# Substitutions in a minibinder against a SpoU-type methyltransferase

The target is a SpoU-type tRNA/rRNA methyltransferase domain protein from Gammaproteobacteria. Its site consists of a β-strand edge flanked by helices and loops.

Target sequence: MRSVDSLLDAVPEGAKIVCIELVEGAVALPEFEHPENAFYVFGPEDGSLEQAVVDRADAVVYIPTIGCMNLAATVNVLLYDRMAKSYQQQANNPLDQGDQLIRQSRDTNNLLQVK

Starting binder, 65 residues: GKKYLELVFPVSPGDVLTRKRIEISDPDVDLKDLDALIYITPEEIRIYVKKAGADDYDKLIIPFN

A model of the two together, with the target as the first chain:
Amino acid sequence: MRSVDSLLDAVPEGAKIVCIELVEGAVALPEFEHPENAFYVFGPEDGSLEQAVVDRADAVVYIPTIGCMNLAATVNVLLYDRMAKSYQQQANNPLDQGDQLIRQSRDTNNLLQVK
Amino acid sequence: GKKYLELVFPVSPGDVLTRKRIEISDPDVDLKDLDALIYITPEEIRIYVKKAGADDYDKLIIPFN
């Protein structure tokens, strides 16, 4: 049983439901503080979430773009924003590893350098 | 050919992002017509995807290490 209602009913009490949608009155993503336990709800690129789903949200957030992004783009922007904001709250920021992270992640033929 | 939803998400809260491809096995699905739900806690990420207008989500679990 995996309807939107059944999934939202199963959200633990300590978790927050966050809808990502272009809705008047929504919080702009740059201003939004992500909950530690979050249940993000993303609607289709063409169309919108139903009002009844939005009414269940603890927060409604929009990404300030001109025009709609596809689902993957919306999710990736949102998840990157969550990660970037958590850097600012950590005593040991994982991205302080800088070049080590780059060497672990890049294509082995990529030898480009910043001057 | 097969269709993929490519997501970039943290391995754990506050960690670096990793790329994952979620195969969309239904050949009739247009990627622009997908809905997604993503549940993130310190212990897990759960991803649910469906065709817009469909009744039910398919569950995808992305394990944390």
């Amino acid at each position: 049983m995996r309807s939107v209602d059944s999934l939202l009913d199963a959200v633990p009490e300590g978790a927050k439901i966050v809808c990502i949608e272009l809705v008047e009155g929504a919080v702009a993503l740059p201003e939004f503080e992500h909950p530690e336990n979050a249940f993000y709800v993303f609607g289709p690129e063409d169309g919108s979430l139903e009002q009844a789903v939005v009414d269940r949200a603890d927060a409604v957030v929009y990404i300030p773009t001109i025009g709609c992004m596809n689902l993957a783009a919306t999710v990736n922007v949102l998840l990157y924003d969550r990660m970037a904001k958590s850097y600012q709250q950590q005593a040991n920021n994982p991205l302080d590893q800088g070049d080590q992270l780059i060497r672990q992640s890049r294509d082995t033929n990529n030898l480009l350098q910043v001057k | 050919g097969k269709k993929y939803l490519e997501l970039v998400f943290p391995v754990s809260p506050g960690d670096v992002l990793t790329r994952k491809r979620i195969e969309i096995s239904d050949p009739d699905v247009d990627l622009k017509d997908l809905d997604a739900l993503i549940y993130i806690t310190p212990e897990e990420i759960r991803i649910y995807v469906k065709k817009a207008g469909a009744d039910d989500y398919d569950k995808l679990i992305i394990p944390f290490n």

The binder's third strand paired with target Ala38, Tyr40 and Phe42 through backbone hydrogen bonds, while its first strand lay against the target helix bearing Leu71 and Asn76. All structures and outcomes here are a prediction model's view of the interface, not laboratory measurements. Each step modified the template, the best design so far.

## Step 1: Ile40Val/Thr41Ser

Predicted binding was stronger with Ile40Val/Thr41Ser, which became the template. On the third strand, valine preserved isoleucine's backbone bond to target Ala38 and its contacts with target Tyr40 and Arg82. Serine only grazed target Asn37, where threonine had packed. These contacts do not explain the gain, and neither substitution was tested alone.

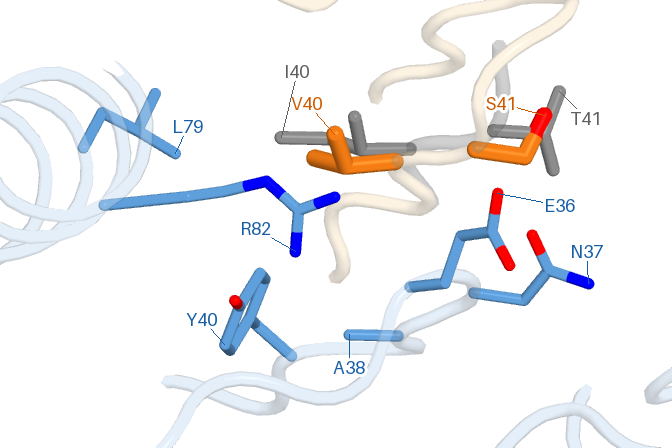
Ile40Val/Thr41Ser near target Asn37, Tyr40 and Arg82, with old side chains gray, new ones orange and target residues blue. The close-ups each come from a single predicted structure, whose polar contacts are dashed; only those that persist from model to model count as bonds in the text.

## Step 2: Ile38His

Ile38His was inferior to the template by the score. Isoleucine had bonded to the backbone of target Tyr40 and rested against target Phe42 and Val75. The pose shifted, leaving histidine beside target Pro12, Asn37 and Phe39. A polar ring probably suited the original hydrophobic patch poorly.

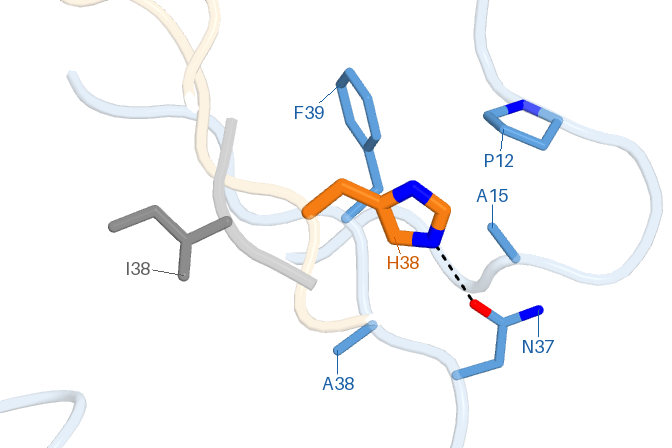
Ile38His near target Pro12, Asn37 and Phe39, with the old binder overlaid on the new pose.

## Step 3: Asp35Ala

Asp35Ala left predicted binding about the same and was not kept. Early in the third strand, aspartate had touched target Gly43 and Pro44, whereas alanine reached only the glycine. The carboxylate apparently offered little net benefit.

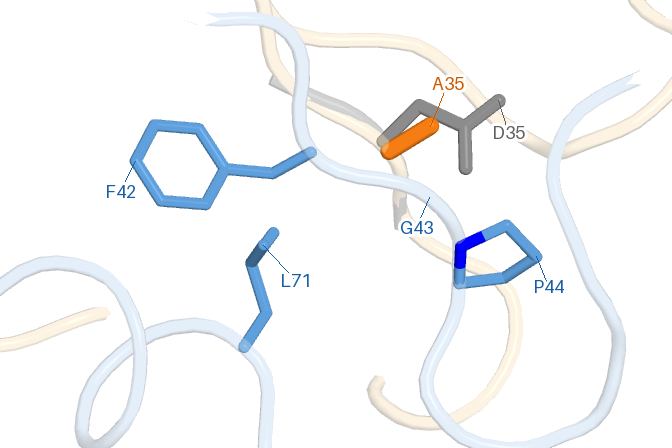
Asp35Ala beside target Gly43 and Pro44.

## Step 4: Gly14Glu

The loop substitution Gly14Glu was expected to reduce affinity. Both residues merely brushed target Pro94, so the contacts offer no explanation. Glycine may have allowed a loop conformation less accessible to glutamate.

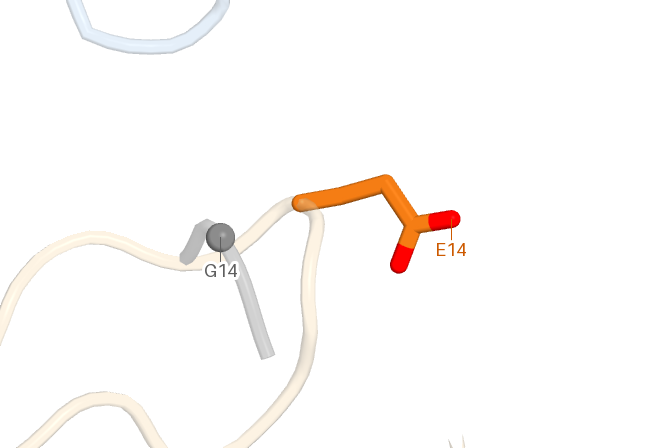
Gly14Glu, with the old binder overlaid on the new pose and no target residue near enough to draw.

## Step 5: Ile38Asn/Lys59Glu

With Ile38Asn/Lys59Glu, predicted binding was weaker. Asparagine maintained the backbone bond to target Tyr40 but lost isoleucine's contact with target Val75. On the fifth strand, glutamate gave up lysine's contact with target Arg2. Either could be responsible, although step 2 also suggested that binder position 38 prefers a nonpolar side chain.

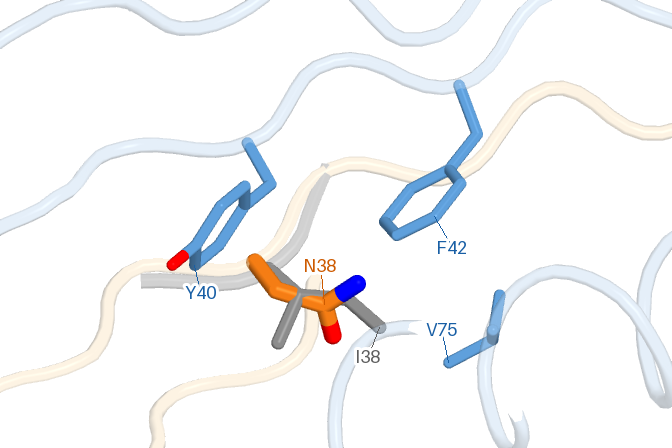
Ile38Asn with target Tyr40, Phe42 and Val75.

## Step 6: Val8Phe

Val8Phe was expected to enhance affinity and was carried forward. Like valine, this first-strand phenylalanine lay against target Asn76 and bonded to it through the backbone. Elsewhere, binder Val16 exchanged target Pro94 for Met83, and binder Leu17 gained target Leu79. The benefit may therefore have come indirectly, through loop packing against the target helix.

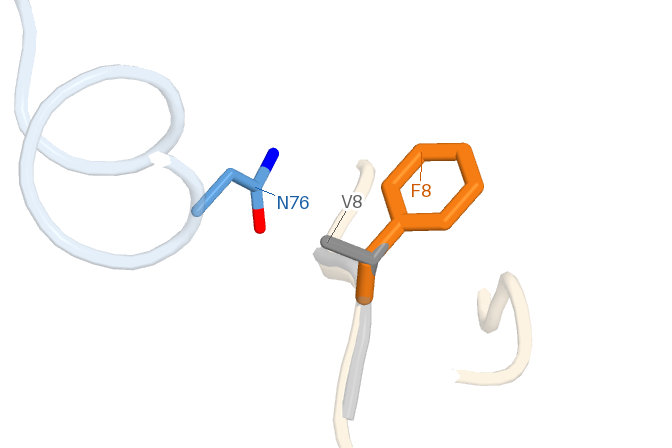
Val8Phe next to target Asn76.

## Step 7: Leu37Asn

By the score, Leu37Asn was level with the template, which stayed in place. The third-strand leucine had contacted target Leu7, Phe39 and Val41, of which asparagine retained only Phe39. Binder Tyr39 gained target Ala15, but why the lost hydrophobic packing cost so little is unclear.

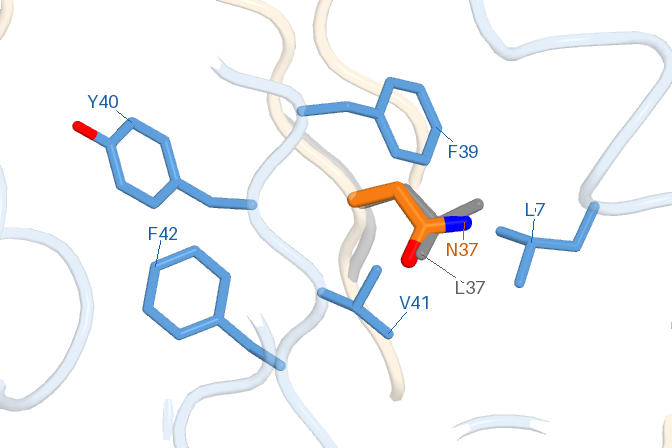
Leu37Asn facing target Leu7, Phe39 and Val41.

## Step 8: Tyr48Phe

Expected affinity hardly changed with Tyr48Phe, so tyrosine remained. From the fourth strand it had reached target Arg2, Leu7 and Phe39, while phenylalanine held only target Leu7. The hydroxyl appeared dispensable.

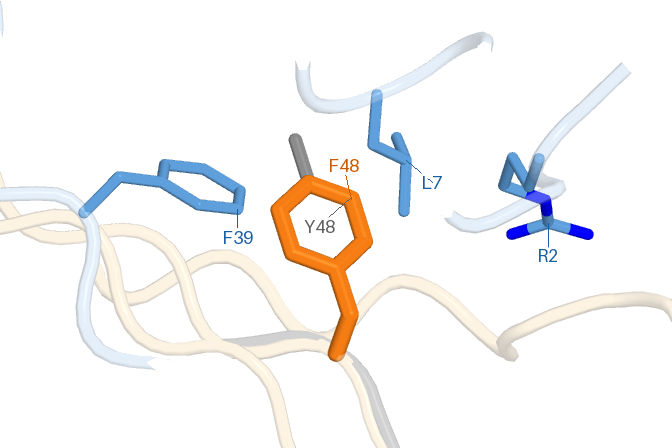
Tyr48Phe near target Arg2, Leu7 and Phe39.

## Step 9: Phe8Leu/Ala36Ile

The pair Phe8Leu/Ala36Ile proved inferior by the score. Leucine kept phenylalanine's interactions with target Asn76. Isoleucine retained alanine's backbone pairing with target Phe42 and extended to target Val75, but the binder's loop contacts gained in step 6 disappeared. Losing the ring, crowding the paired strands, or both may have mattered.

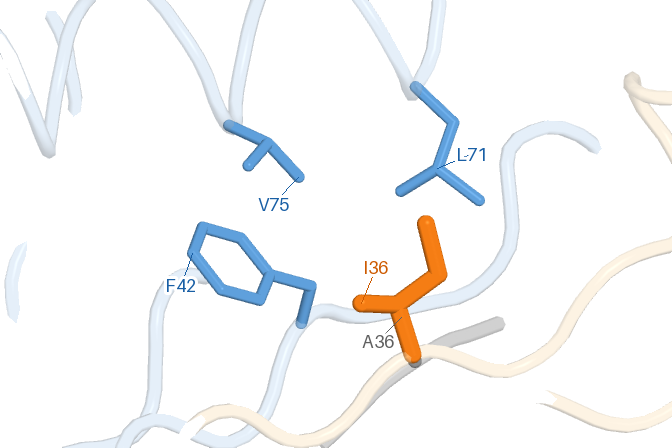
Ala36Ile among target Phe42, Leu71 and Val75.

## Step 10: Asp35Met

Predicted binding was much stronger with Asp35Met, and this variant became the template. Aspartate had touched target Gly43 and Pro44; methionine kept the former and reached target Val4 in the N-terminal helix. Binder Leu37 also gained target Leu8, and the backbone of binder Ala54 bonded to target Ser3. Since alanine had removed the charge without benefit, methionine's long hydrophobic reach is the likelier explanation.

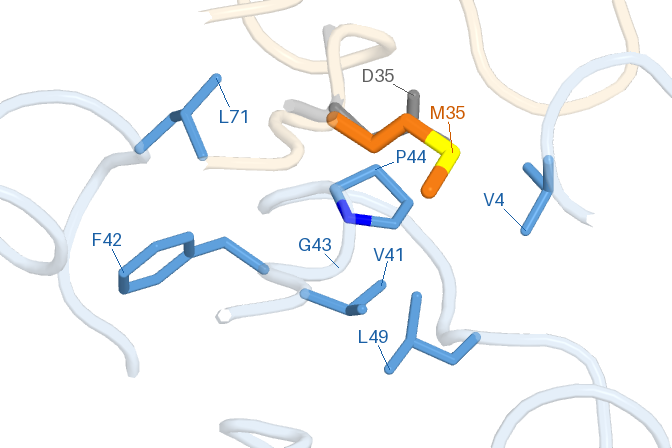
Asp35Met with target Val4, Gly43 and Pro44.

## Step 11: Asp15Leu/Tyr48Val

Together, Asp15Leu/Tyr48Val were expected to reduce affinity. In the loop, leucine contacted target Gln90 but lacked aspartate's backbone hydrogen bond to target Tyr87. Valine scarcely reached target Leu7, whereas tyrosine had covered both it and target Phe39. Given the tolerance for phenylalanine, a ring may matter at binder position 48, but the two effects cannot be separated.

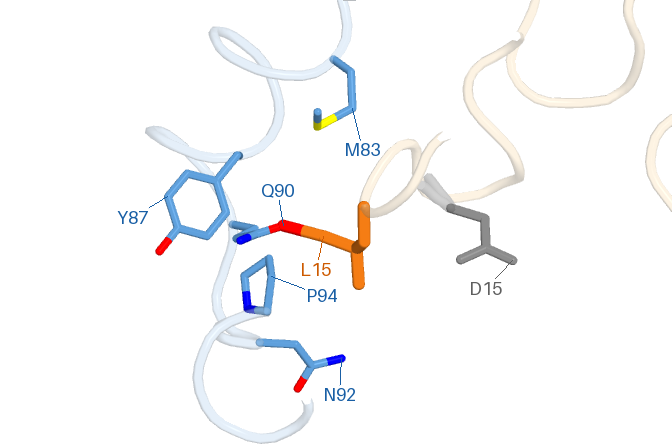
Asp15Leu near target Tyr87 and Gln90.

## Step 12: Val16Ala/Leu37Met

Val16Ala/Leu37Met weakened predicted binding. Alanine only skimmed target Met83 and Leu101, against which the loop's valine had packed. Methionine kept most of leucine's contacts but lost target Leu8. Because binder position 37 had tolerated asparagine on an earlier template, trimming the valine is the more plausible cause, though unproven.

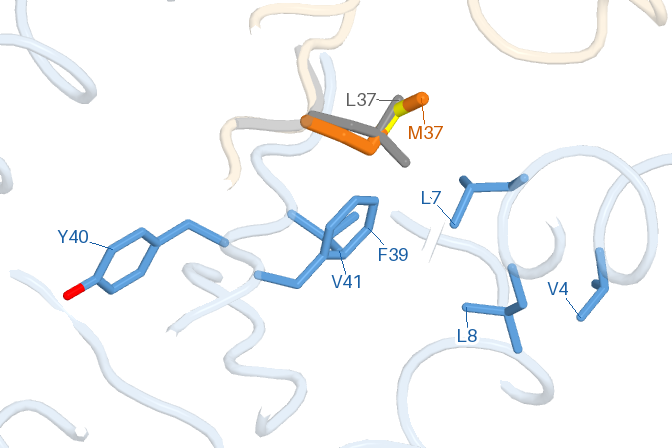
Leu37Met beside target Leu7, Leu8, Phe39 and Val41.

## Step 13: Leu5Val

Leu5Val made little difference by the score and was not adopted. This first-strand position traded contact with target Leu71 for neighboring Ala72. The smaller branched side chain apparently still reached the helix well enough.

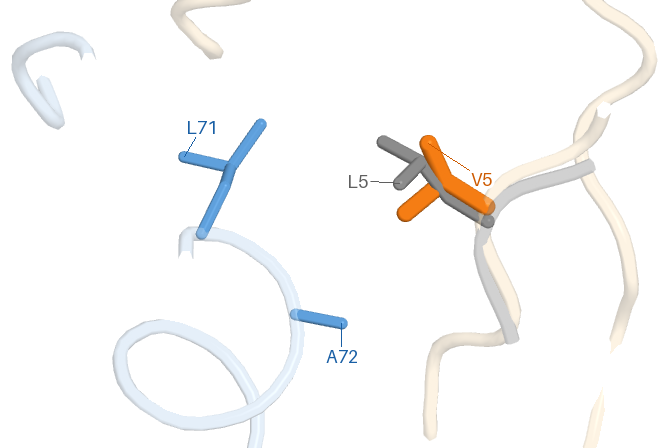
Leu5Val with target Leu71 and Ala72.

## Step 14: Ala36Ile/Ser41Tyr

Ala36Ile/Ser41Tyr was far inferior by the score. Isoleucine added target Val75 to alanine's contacts, while at the third strand's end, tyrosine met target Pro12 instead of serine's partner, target Asn37. Binder Met35 lost target Val4. Extra bulk may have disturbed the strand's fit, but neither substitution was isolated.

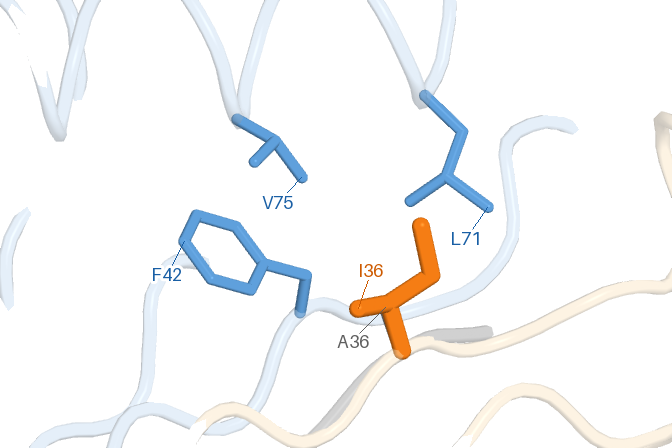
Ala36Ile near target Phe42, Leu71 and Val75.

## Step 15: Lys32Gln/Tyr39Ile

Predicted binding was weaker for Lys32Gln/Tyr39Ile. Glutamine preserved the loop lysine's backbone bonds and packing with target Glu45 and Asp46. The third-strand tyrosine had spread across target Val11, Pro12, Ala15 and Asn37 through Phe39, but isoleucine touched only target Phe39. Losing that broad coverage is the likelier cause, though it was not tested separately.

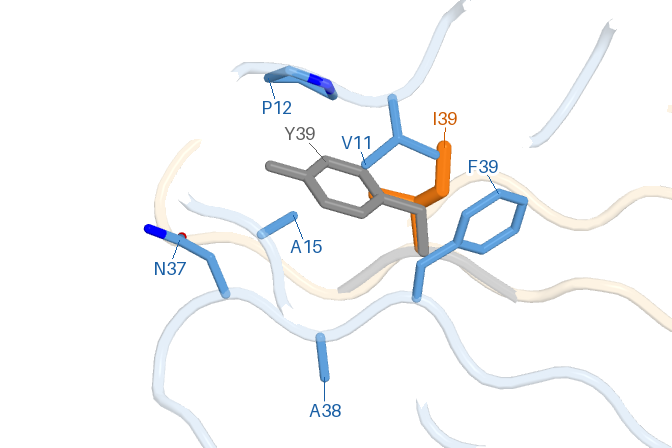
Tyr39Ile facing target Val11, Pro12, Ala15 and Phe39.

## Step 16: Leu5Ala

Leu5Ala was expected to reduce affinity. Leucine had leaned on target Leu71, but alanine found no consistent partner, and the backbone bond from binder Glu6 to target Asn76 vanished. Read alongside step 13, this suggests that anchoring the first strand takes a side chain of at least valine's size.

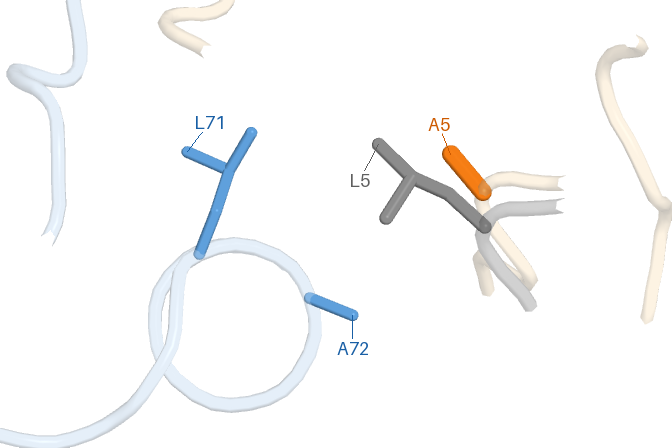
Leu5Ala with target Leu71 and Ala72.

## Step 17: Ala52Tyr

With Ala52Tyr, predicted binding was essentially unchanged, and the template was retained. The loop alanine had contacted only target Pro44. Tyrosine added target Met1 and Leu49, plus hydrogen bonds to the backbone of target Ser48 and Glu50. The cost of taking polar groups out of water may have offset these additions.

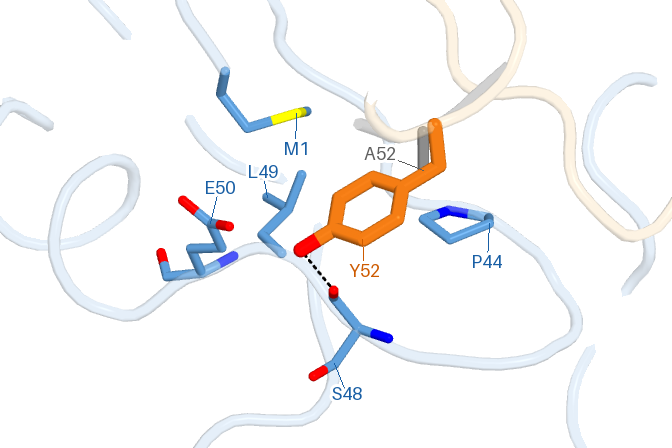
Ala52Tyr among target Met1, Pro44, Ser48, Leu49 and Glu50.

## Step 18: Leu34His

Leu34His was expected to reduce affinity sharply. At the start of the third strand, both residues made only glancing contact with target Gly43, Pro44, Glu45 and Leu71, which does not explain so large an effect. Binder Leu37 lost target Leu8 and binder Ser41 lost target Asn37, so the polar ring may have unsettled the strand.

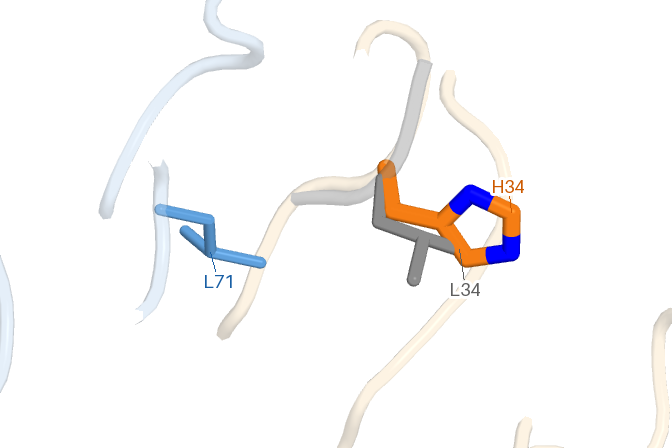
Leu34His beside target Leu71.

## The best design

The step 10 variant, carrying Val8Phe/Asp35Met/Ile40Val/Thr41Ser, was best overall. Its interface was modelled with confidence, and its predicted binding was much stronger than that of the starting binder.

Final sequence: GKKYLELFFPVSPGDVLTRKRIEISDPDVDLKDLMALIYVSPEEIRIYVKKAGADDYDKLIIPFN

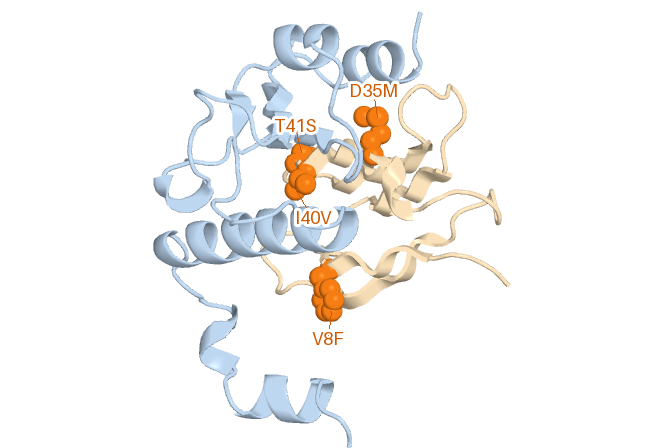
The final complex, with the target pale blue, the binder pale orange and side chains that differ from the start as orange spheres.

## What this target wants from a binder

The predictions favored a strand paired with the target's edge through binder positions 36, 38 and 40, with hydrophobic packing on either side. The clearest preferences in the binder were methionine at 35, reaching target Val4; isoleucine at 38, against target Phe42 and Val75; phenylalanine at 8; and leucine or valine at 5. Binder Leu34 and Gly14 were worth keeping despite their slight contact with the target.

Paired substitutions gave less certain support to the binder's small Ala36, compact Val40 and Ser41, aromatic rings at 39 and 48, and loop residues Asp15 and Val16.

The predictions disfavored histidine at binder position 34 or 38, glutamate at 14, alanine at 5, and combined bulk at 36 and 41. Extra contacts alone, as at binder position 52, did not ensure stronger predicted binding.